# Fitting a nanobody to Treponema holo-[acyl-carrier-protein] synthase

The surface this nanobody covers on Treponema holo-[acyl-carrier-protein] synthase is built mostly from β-strands. It combines hydrophobic side chains, including phenylalanine, valine and isoleucine, with polar and charged neighbours.

Target sequence: MSSVLGIGCDIAGVERFRKWVSSPAMIARFFNSKEILYDSSASEQRLCEHYAVRFAAKEAFSKALGTGLSGFDLRDVYIVKDKNSRPFVAVQGRAREVLEKICGKNCSVHVSLSHEKEYAMAFVVIEG

Starting nanobody: QVQLVESGGALVQPGGSLRLSCAASGFGFILLMARWYRQAPGKEREWVATIIEISGRIAYEDSVKGRFTISRDDARNTVYLQMNSLKPEDTAVYYCAKLFFDRRTFQFFDSWGQGTQVTVSS

The predicted pose of the binder on its target:
Amino acid sequence: MSSVLGIGCDIAGVERFRKWVSSPAMIARFFNSKEILYDSSASEQRLCEHYAVRFAAKEAFSKALGTGLSGFDLRDVYIVKDKNSRPFVAVQGRAREVLEKICGKNCSVHVSLSHEKEYAMAFVVIEG
Amino acid sequence: QVQLVESGGALVQPGGSLRLSCAASGFGFILLMARWYRQAPGKEREWVATIIEISGRIAYEDSVKGRFTISRDDARNTVYLQMNSLKPEDTAVYYCAKLFFDRRTFQFFDSWGQGTQVTVSS
């Protein structure tokens, strides 16, 4: 029987990301290429929401794990969509090593993403 | 599943106050956050307020800041919306929604209440 090993959440202001989305270098520094939104028709608001909620997910993950953000590269924890457009957390590199050290190799990471107006929210549950 | 029951909607005069309640029934789920929405006649449902259960963080839509307060009573599995200085434009059906995590299936799900009518008119 699996159990919940940790829960984390974060709220991020969407407005915070307006300066970020105008800087490809800023985005590339903190976000994995697999989670970058390349849609040239996307509005600034949609871009800000996209990155705000993904940044909140990285924060939520670090809180669920109990480590804070300083233990790994933020690009090693990122959101991708499955074939049914459901989000899941991909964990690689040093972030994967830390996750396995704390939670074991068979743990699963679950995520919920949402936003309301200028607030992005993420919840992460680690089970093992 | 979880059932949510809103109550407290009424007819009040402008400047009045109401307290809405959202009680949950059902067990075996972790409550992650609660939200209030409202839907005025002929308009789309709009977000009003959120409280994050595990952190206590709260956010409000701009038009209700300073007038509305979201709060919780964990012992009664109830979330409240205190509405003060009510205006005619606050007239709407108010809905409660709660995000849960099911420990058995490891899935997130939202539950919604049936709504409670708030009418502000002279």
């Amino acid at each position: 029987m699996s159990s919940v090993l940790g829960i984390g959440c974060d709220i991020a202001g969407v407005e915070r990301f307006r300066k970020w989305v105008s800087s490809p270098a800023m985005i590339a520094r903190f976000f994995n290429s697999k989670e970058i939104l390349y849609d040239s028709s996307a509005s600034e608001q949609r871009l800000c929401e996209h990155y705000a909620v993904r940044f909140a997910a990285k924060e939520a993950f670090s809180k669920a794990l109990g480590t804070g953000l300083s233990g790994f590269d933020l690009r090693d924890v990122y959101i991708v969509k499955d074939k049914n457009s459901r989000p899941f957390v991909a964990v690689q590199g040093r972030a994967r090593e830390v996750l396995e050290k704390i939670c074991g190799k068979n743990c699963s990471v679950h995520v919920s993403l949402s936003h309301e107006k200028e607030y992005a929210m993420a919840f992460v549950v680690i089970e093992g | 599943q979880v059932q949510l029951v809103e109550s407290g909607g009424a007819l009040v005069q402008p400047g009045g106050s109401l307290r809405l309640s959202c009680a949950a029934s059902g067990f075996g789920f972790i409550l992650l956050m609660a939200r209030w929405y409202r839907q005025a006649p002929g308009k789309e449902r709009e977000w009003v307020a959120t409280i994050i259960e595990i952190s206590g963080r709260i956010a409000y839509e701009d038009s209700v800041k300073g007038r509305f307060t979201i709060s919780r009573d964990d012992a009664r599995n109830t979330v409240y919306l205190q509405m003060n200085s009510l205006k005619p434009e606050d007239t709407a059906v108010y809905y409660c929604a709660k995000l849960f995590f099911d420990r058995r299936t490891f899935q997130f799900f939202d539950s919604w209440g049936q709504g409670t009518q708030v009418t502000v008119s002279s």

Every structure and outcome here comes from computation, and none has been checked by experiment. Residues are numbered sequentially along each chain, not by an antibody scheme.

At the start, all three binding loops, the CDRs, converge on target Phe123 through binder Leu32, Met33, Ile52 and Leu99. The framework also contributes, with binder Tyr37 hydrogen-bonding to target Glu116. Each variant is made from and compared with the current lead, initially this starting nanobody.

## 1. R35L

What happens when leucine replaces binder Arg35 in CDR1?

Prediction: Binding is expected to weaken, so the starting design remains the current lead. Arg35 only grazes target Glu116, and the leucine variant cannot be placed reliably. Arginine's positive charge may complement the glutamate even without close contact.

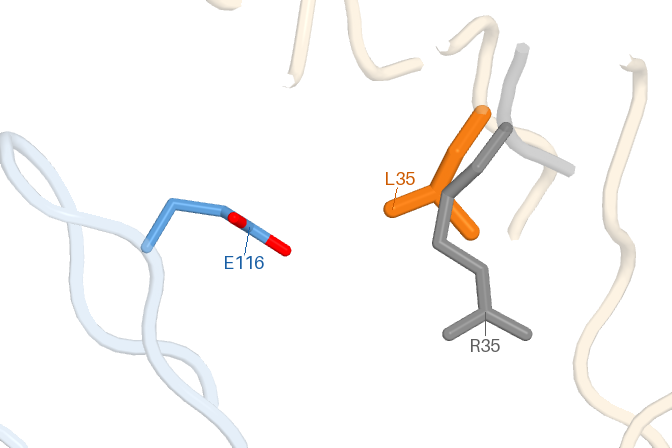
R35L beside target Glu116, with the old side chain in gray, the new one in orange and the target in blue. These views use one predicted model apiece and draw its polar contacts as dashes; the discussion ignores those that don't recur across predictions.

## 2. F101M

How does methionine compare with binder Phe101 in CDR3?

Prediction: The variant underperforms badly in silico. Phe101 rests against target His110 and Val125, whereas the methionine variant has no dependable bound arrangement. Both residues are hydrophobic, so the ring's flat, rigid shape probably matters.

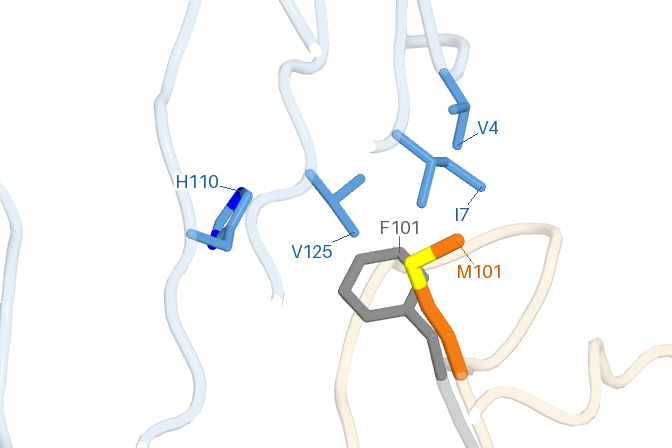
F101M laid onto the earlier design's pose, with target Val4, Ile7, His110 and Val125.

## 3. F108H

What if binder Phe108, also in CDR3, becomes histidine?

Prediction: Modelled binding is greatly reduced. Phe108 lies across target His110, Val111, Ser112 and Val125; histidine's contacts are uncertain. A smaller, more polar ring plausibly covers these strands less well and costs more to remove from water.

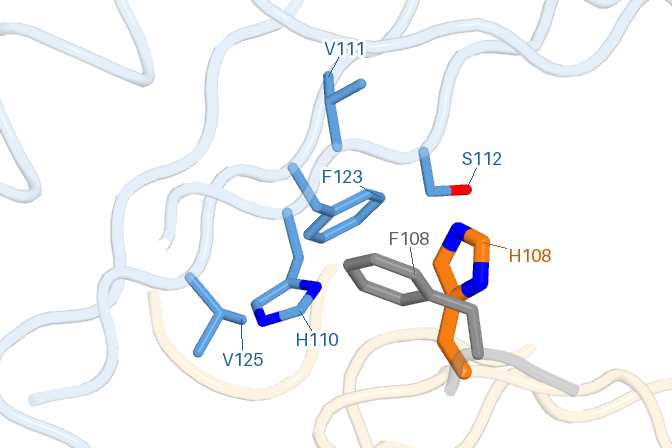
F108H overlaid on the earlier pose, with target His110, Val111, Ser112, Phe123 and Val125.

## 4. R103L

What does exchanging binder Arg103 for leucine do in CDR3?

Prediction: The mutation is predicted to weaken binding sharply. Arg103 merely brushes target Val4, and no trustworthy complex emerges with leucine. That faint contact does not explain so large a loss.

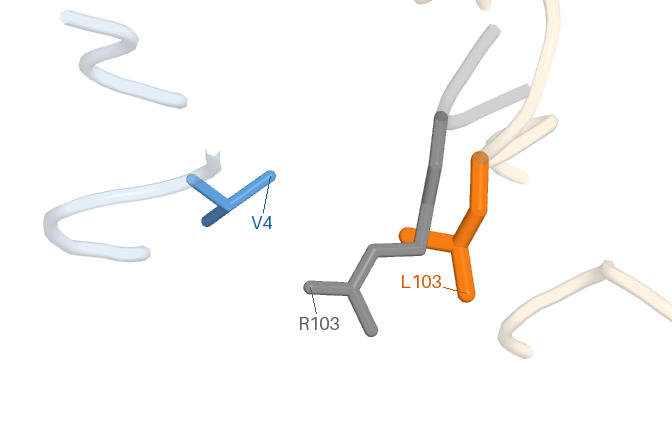
R103L superimposed on the earlier pose, beside target Val4.

## 5. I52D

How does aspartate fare in place of binder Ile52 in CDR2?

Prediction: Computed binding falls steeply, and the starting design is still the current lead. Ile52 nestles against target Cys9, Ile11 and Phe123, while the variant's placement is unresolved. Burying a negative charge among these nonpolar side chains would probably be costly.

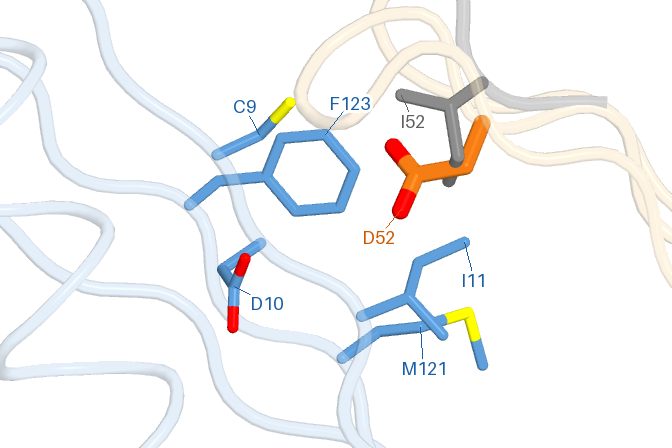
I52D laid onto the earlier pose, with target Cys9, Asp10, Ile11, Met121 and Phe123.

## 6. R57K

What follows when binder Arg57 in CDR2 becomes lysine?

Prediction: Modelled binding is improved, and this variant becomes the current lead. Arg57 leans on target Ile11. Lys57 keeps that contact and adds a salt bridge to target Asp10, although it also approaches the like-charged target Lys63. Elsewhere, binder Ile54 gains contact with target Ile7, and binder Phe106 with target Ser3. Lysine's shorter side chain may position the charge better for Asp10, with the gains outweighing any repulsion.

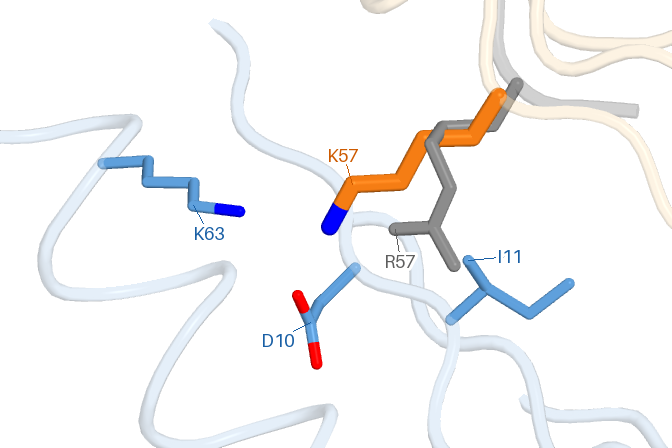
R57K with target Asp10, Ile11 and Lys63.

## 7. F108I

With Lys57 carried forward, what does isoleucine do at binder position 108?

Prediction: This variant falls far behind the current lead in silico. Phenylalanine covers target His110 through Ser112 and Val125, but isoleucine yields no convincing pose. Hydrophobicity alone seems insufficient, perhaps because a short, branched side chain cannot span the same surface.

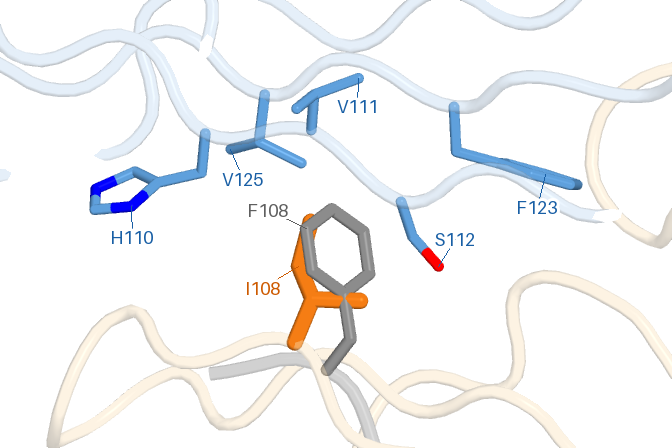
F108I with target His110, Val111, Ser112, Phe123 and Val125.

## 8. I52W

What if binder Ile52 in CDR2 becomes tryptophan?

Prediction: A large loss of binding is expected. In the current lead, Ile52 meets target Cys9, Met121 and Phe123; where tryptophan would settle is unclear. Its double ring may crowd the site. Together with I52D, this suggests a need for both nonpolar character and moderate size.

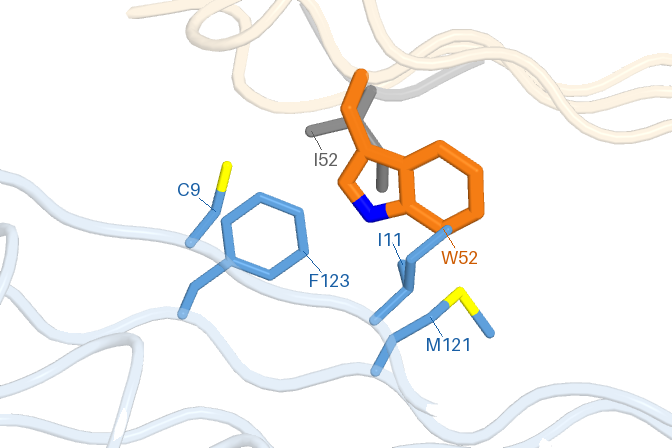
I52W with target Cys9, Ile11, Met121 and Phe123.

## 9. L32Y

How does the design respond to tyrosine in place of binder Leu32 in CDR1?

Prediction: Computed binding is much weaker. Leu32 sits against target Phe123, and the tyrosine variant finds no well-defined position. Aromatic rings can pair favorably, but here the added bulk or hydroxyl may be hard to accommodate.

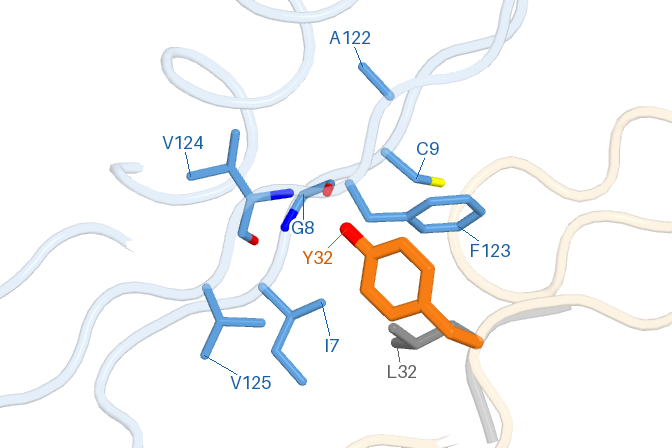
L32Y overlaid on the earlier pose, with target residues including Ile7, Cys9, Phe123 and Val125.

## 10. F106Y

What comes of adding a hydroxyl to binder Phe106 in CDR3?

Prediction: The mutation is predicted to weaken binding. Phe106 touches target Ser2, Ser3, Val4, His110 and Glu127. Tyr106 adds a hydrogen bond to Ser2 and retains His110 and Glu127, but loses Ser3 and Val4. The new bond, which must compete with water, apparently fails to repay the lost packing.

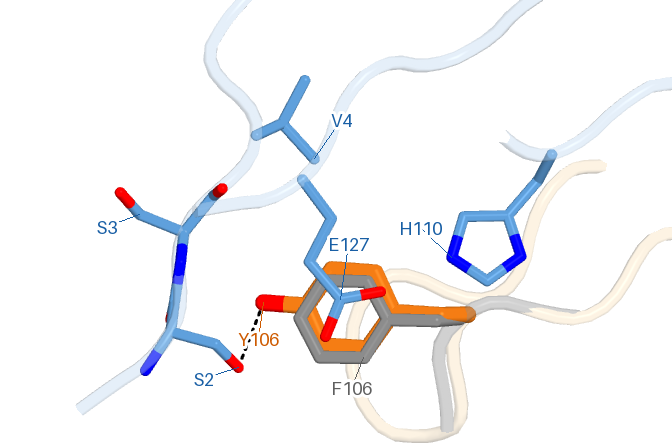
F106Y with target Ser2, Ser3, Val4, His110 and Glu127.

## 11. M33W

What happens if tryptophan replaces binder Met33 in CDR1?

Prediction: The variant underperforms by a wide margin in silico. Met33 fits against target Met121 and Phe123, while tryptophan leaves the bound geometry in doubt. Slender, flexible methionine can probably adapt to a space that a rigid indole ring cannot.

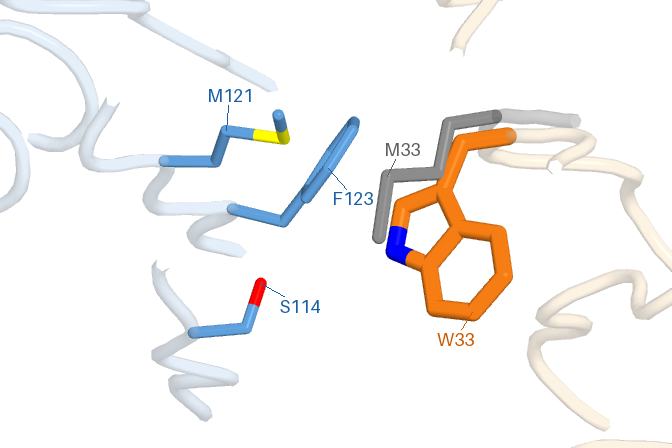
M33W with target Ser114, Met121 and Phe123.

## 12. F108Y

How does tyrosine compare with binder Phe108 in CDR3?

Prediction: Modelled binding drops sharply. The original ring contacts target His110, Val111, Ser112 and Val125, and no reliable contacts can be assigned to tyrosine. Its only addition is a hydroxyl, which may lack either room or a hydrogen-bonding partner.

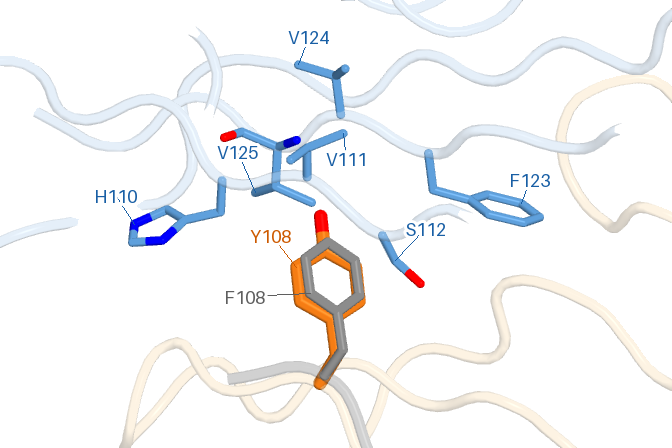
F108Y laid onto the earlier pose, with target His110 through Ser112 and Phe123 through Val125.

## 13. F108L

And what about leucine at binder position 108?

Prediction: Binding is predicted to weaken greatly, leaving the R57K variant as the current lead. Phenylalanine's fit against target His110 through Ser112 and Val125 gives way to an uncertain pose. Histidine, isoleucine, tyrosine and leucine all fare poorly, suggesting that this site favors a flat, nonpolar ring of phenylalanine's size.

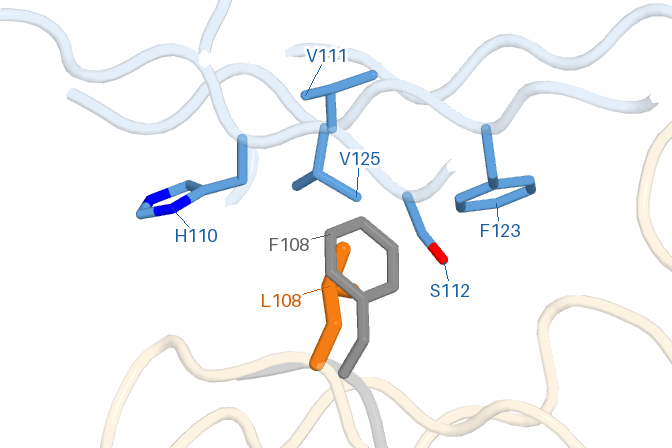
F108L with target His110, Val111, Ser112, Phe123 and Val125.

## 14. I54F

What does phenylalanine do in place of binder Ile54 in CDR2?

Prediction: The variant outperforms the current lead in silico and takes its place. Ile54 contacts target Ile7, Gly8 and Cys9, of which Phe54 keeps Ile7 and Cys9. Meanwhile, binder Ile52 trades target Met121 for Asp10, and binder Phe106 loses target Ser3. A broader ring may cover the nonpolar patch more fully, though the contacts alone do not explain the gain.

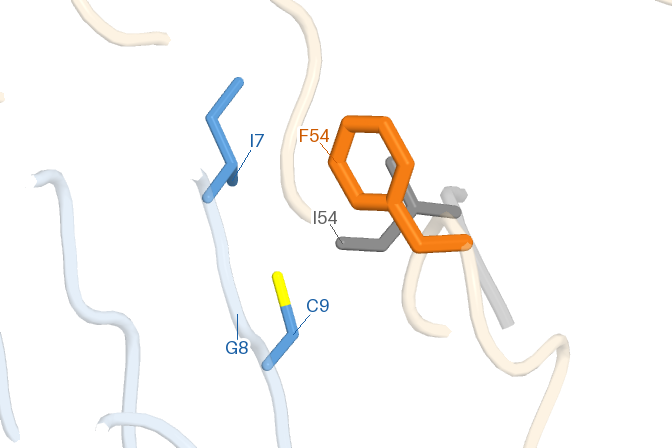
I54F with target Ile7, Gly8 and Cys9.

## 15. T50A

With Phe54 and Lys57 in place, what if binder Thr50 in CDR2 becomes alanine?

Prediction: Computed binding is reduced, so threonine stays. Thr50 presses against target Met121, which alanine scarcely reaches. Binder Met33, Arg103 and Phe106 gain contacts with target Met121, Val4 and His110, respectively, while binder Trp47 loses target Lys117 and binder Ile52 loses target Asp10. These shifts apparently do not compensate for looser packing at position 50.

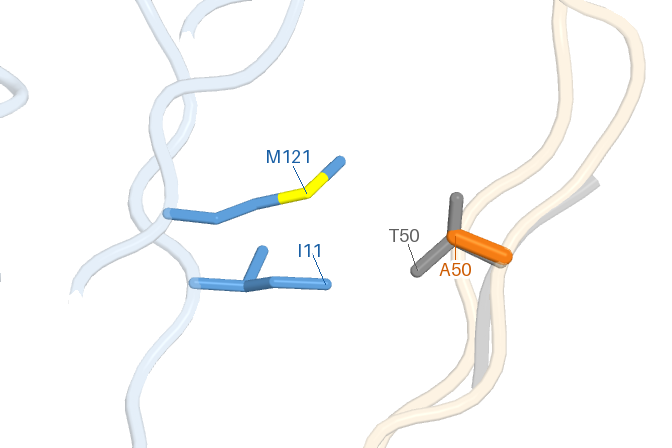
T50A with target Ile11 and Met121.

## What this target wants from a binder

The best design carries I54F+R57K. It far outperforms the starting nanobody in silico, and its interface is predicted with confidence.

Final sequence: QVQLVESGGALVQPGGSLRLSCAASGFGFILLMARWYRQAPGKEREWVATIIEFSGKIAYEDSVKGRFTISRDDARNTVYLQMNSLKPEDTAVYYCAKLFFDRRTFQFFDSWGQGTQVTVSS

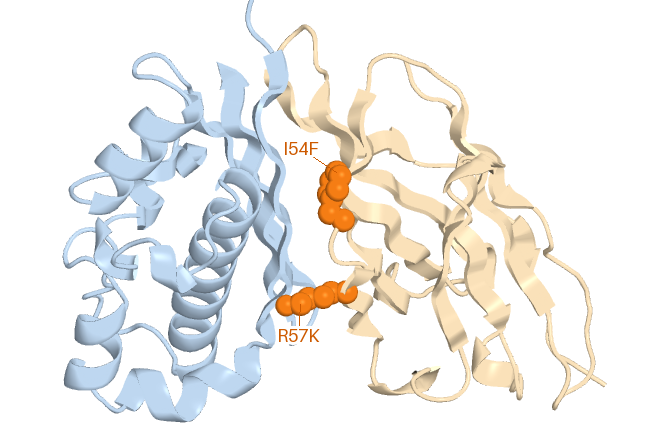
The whole final complex, with the target pale blue, the binder pale orange and the I54F+R57K side chains as orange spheres.

The predictions favor moderately sized hydrophobic side chains around target Phe123, supplied by binder Leu32, Met33 and Ile52, with binder Thr50 reaching target Met121. They prefer phenylalanine at binder position 54, over target Ile7 and Cys9; at 101 and 108, against target His110 and Val125; and at 106, beside target Ser2 and Glu127.

Among charged residues, they favor binder Lys57 opposite target Asp10, and arginine over leucine at binder positions 35 and 103 despite sparse contacts. In the modelled framework, Tyr37 hydrogen-bonds to target Glu116, Trp47 covers target Glu116, Lys117 and Tyr119, and Glu61 forms a salt bridge with target Lys117, though no variant tests these positions.

The predictions argue against bulky aromatics at binder positions 32, 33 and 52, a negative charge at 52, trimming Thr50, and replacing the phenylalanines at 101, 106 and 108, even with chemically similar residues.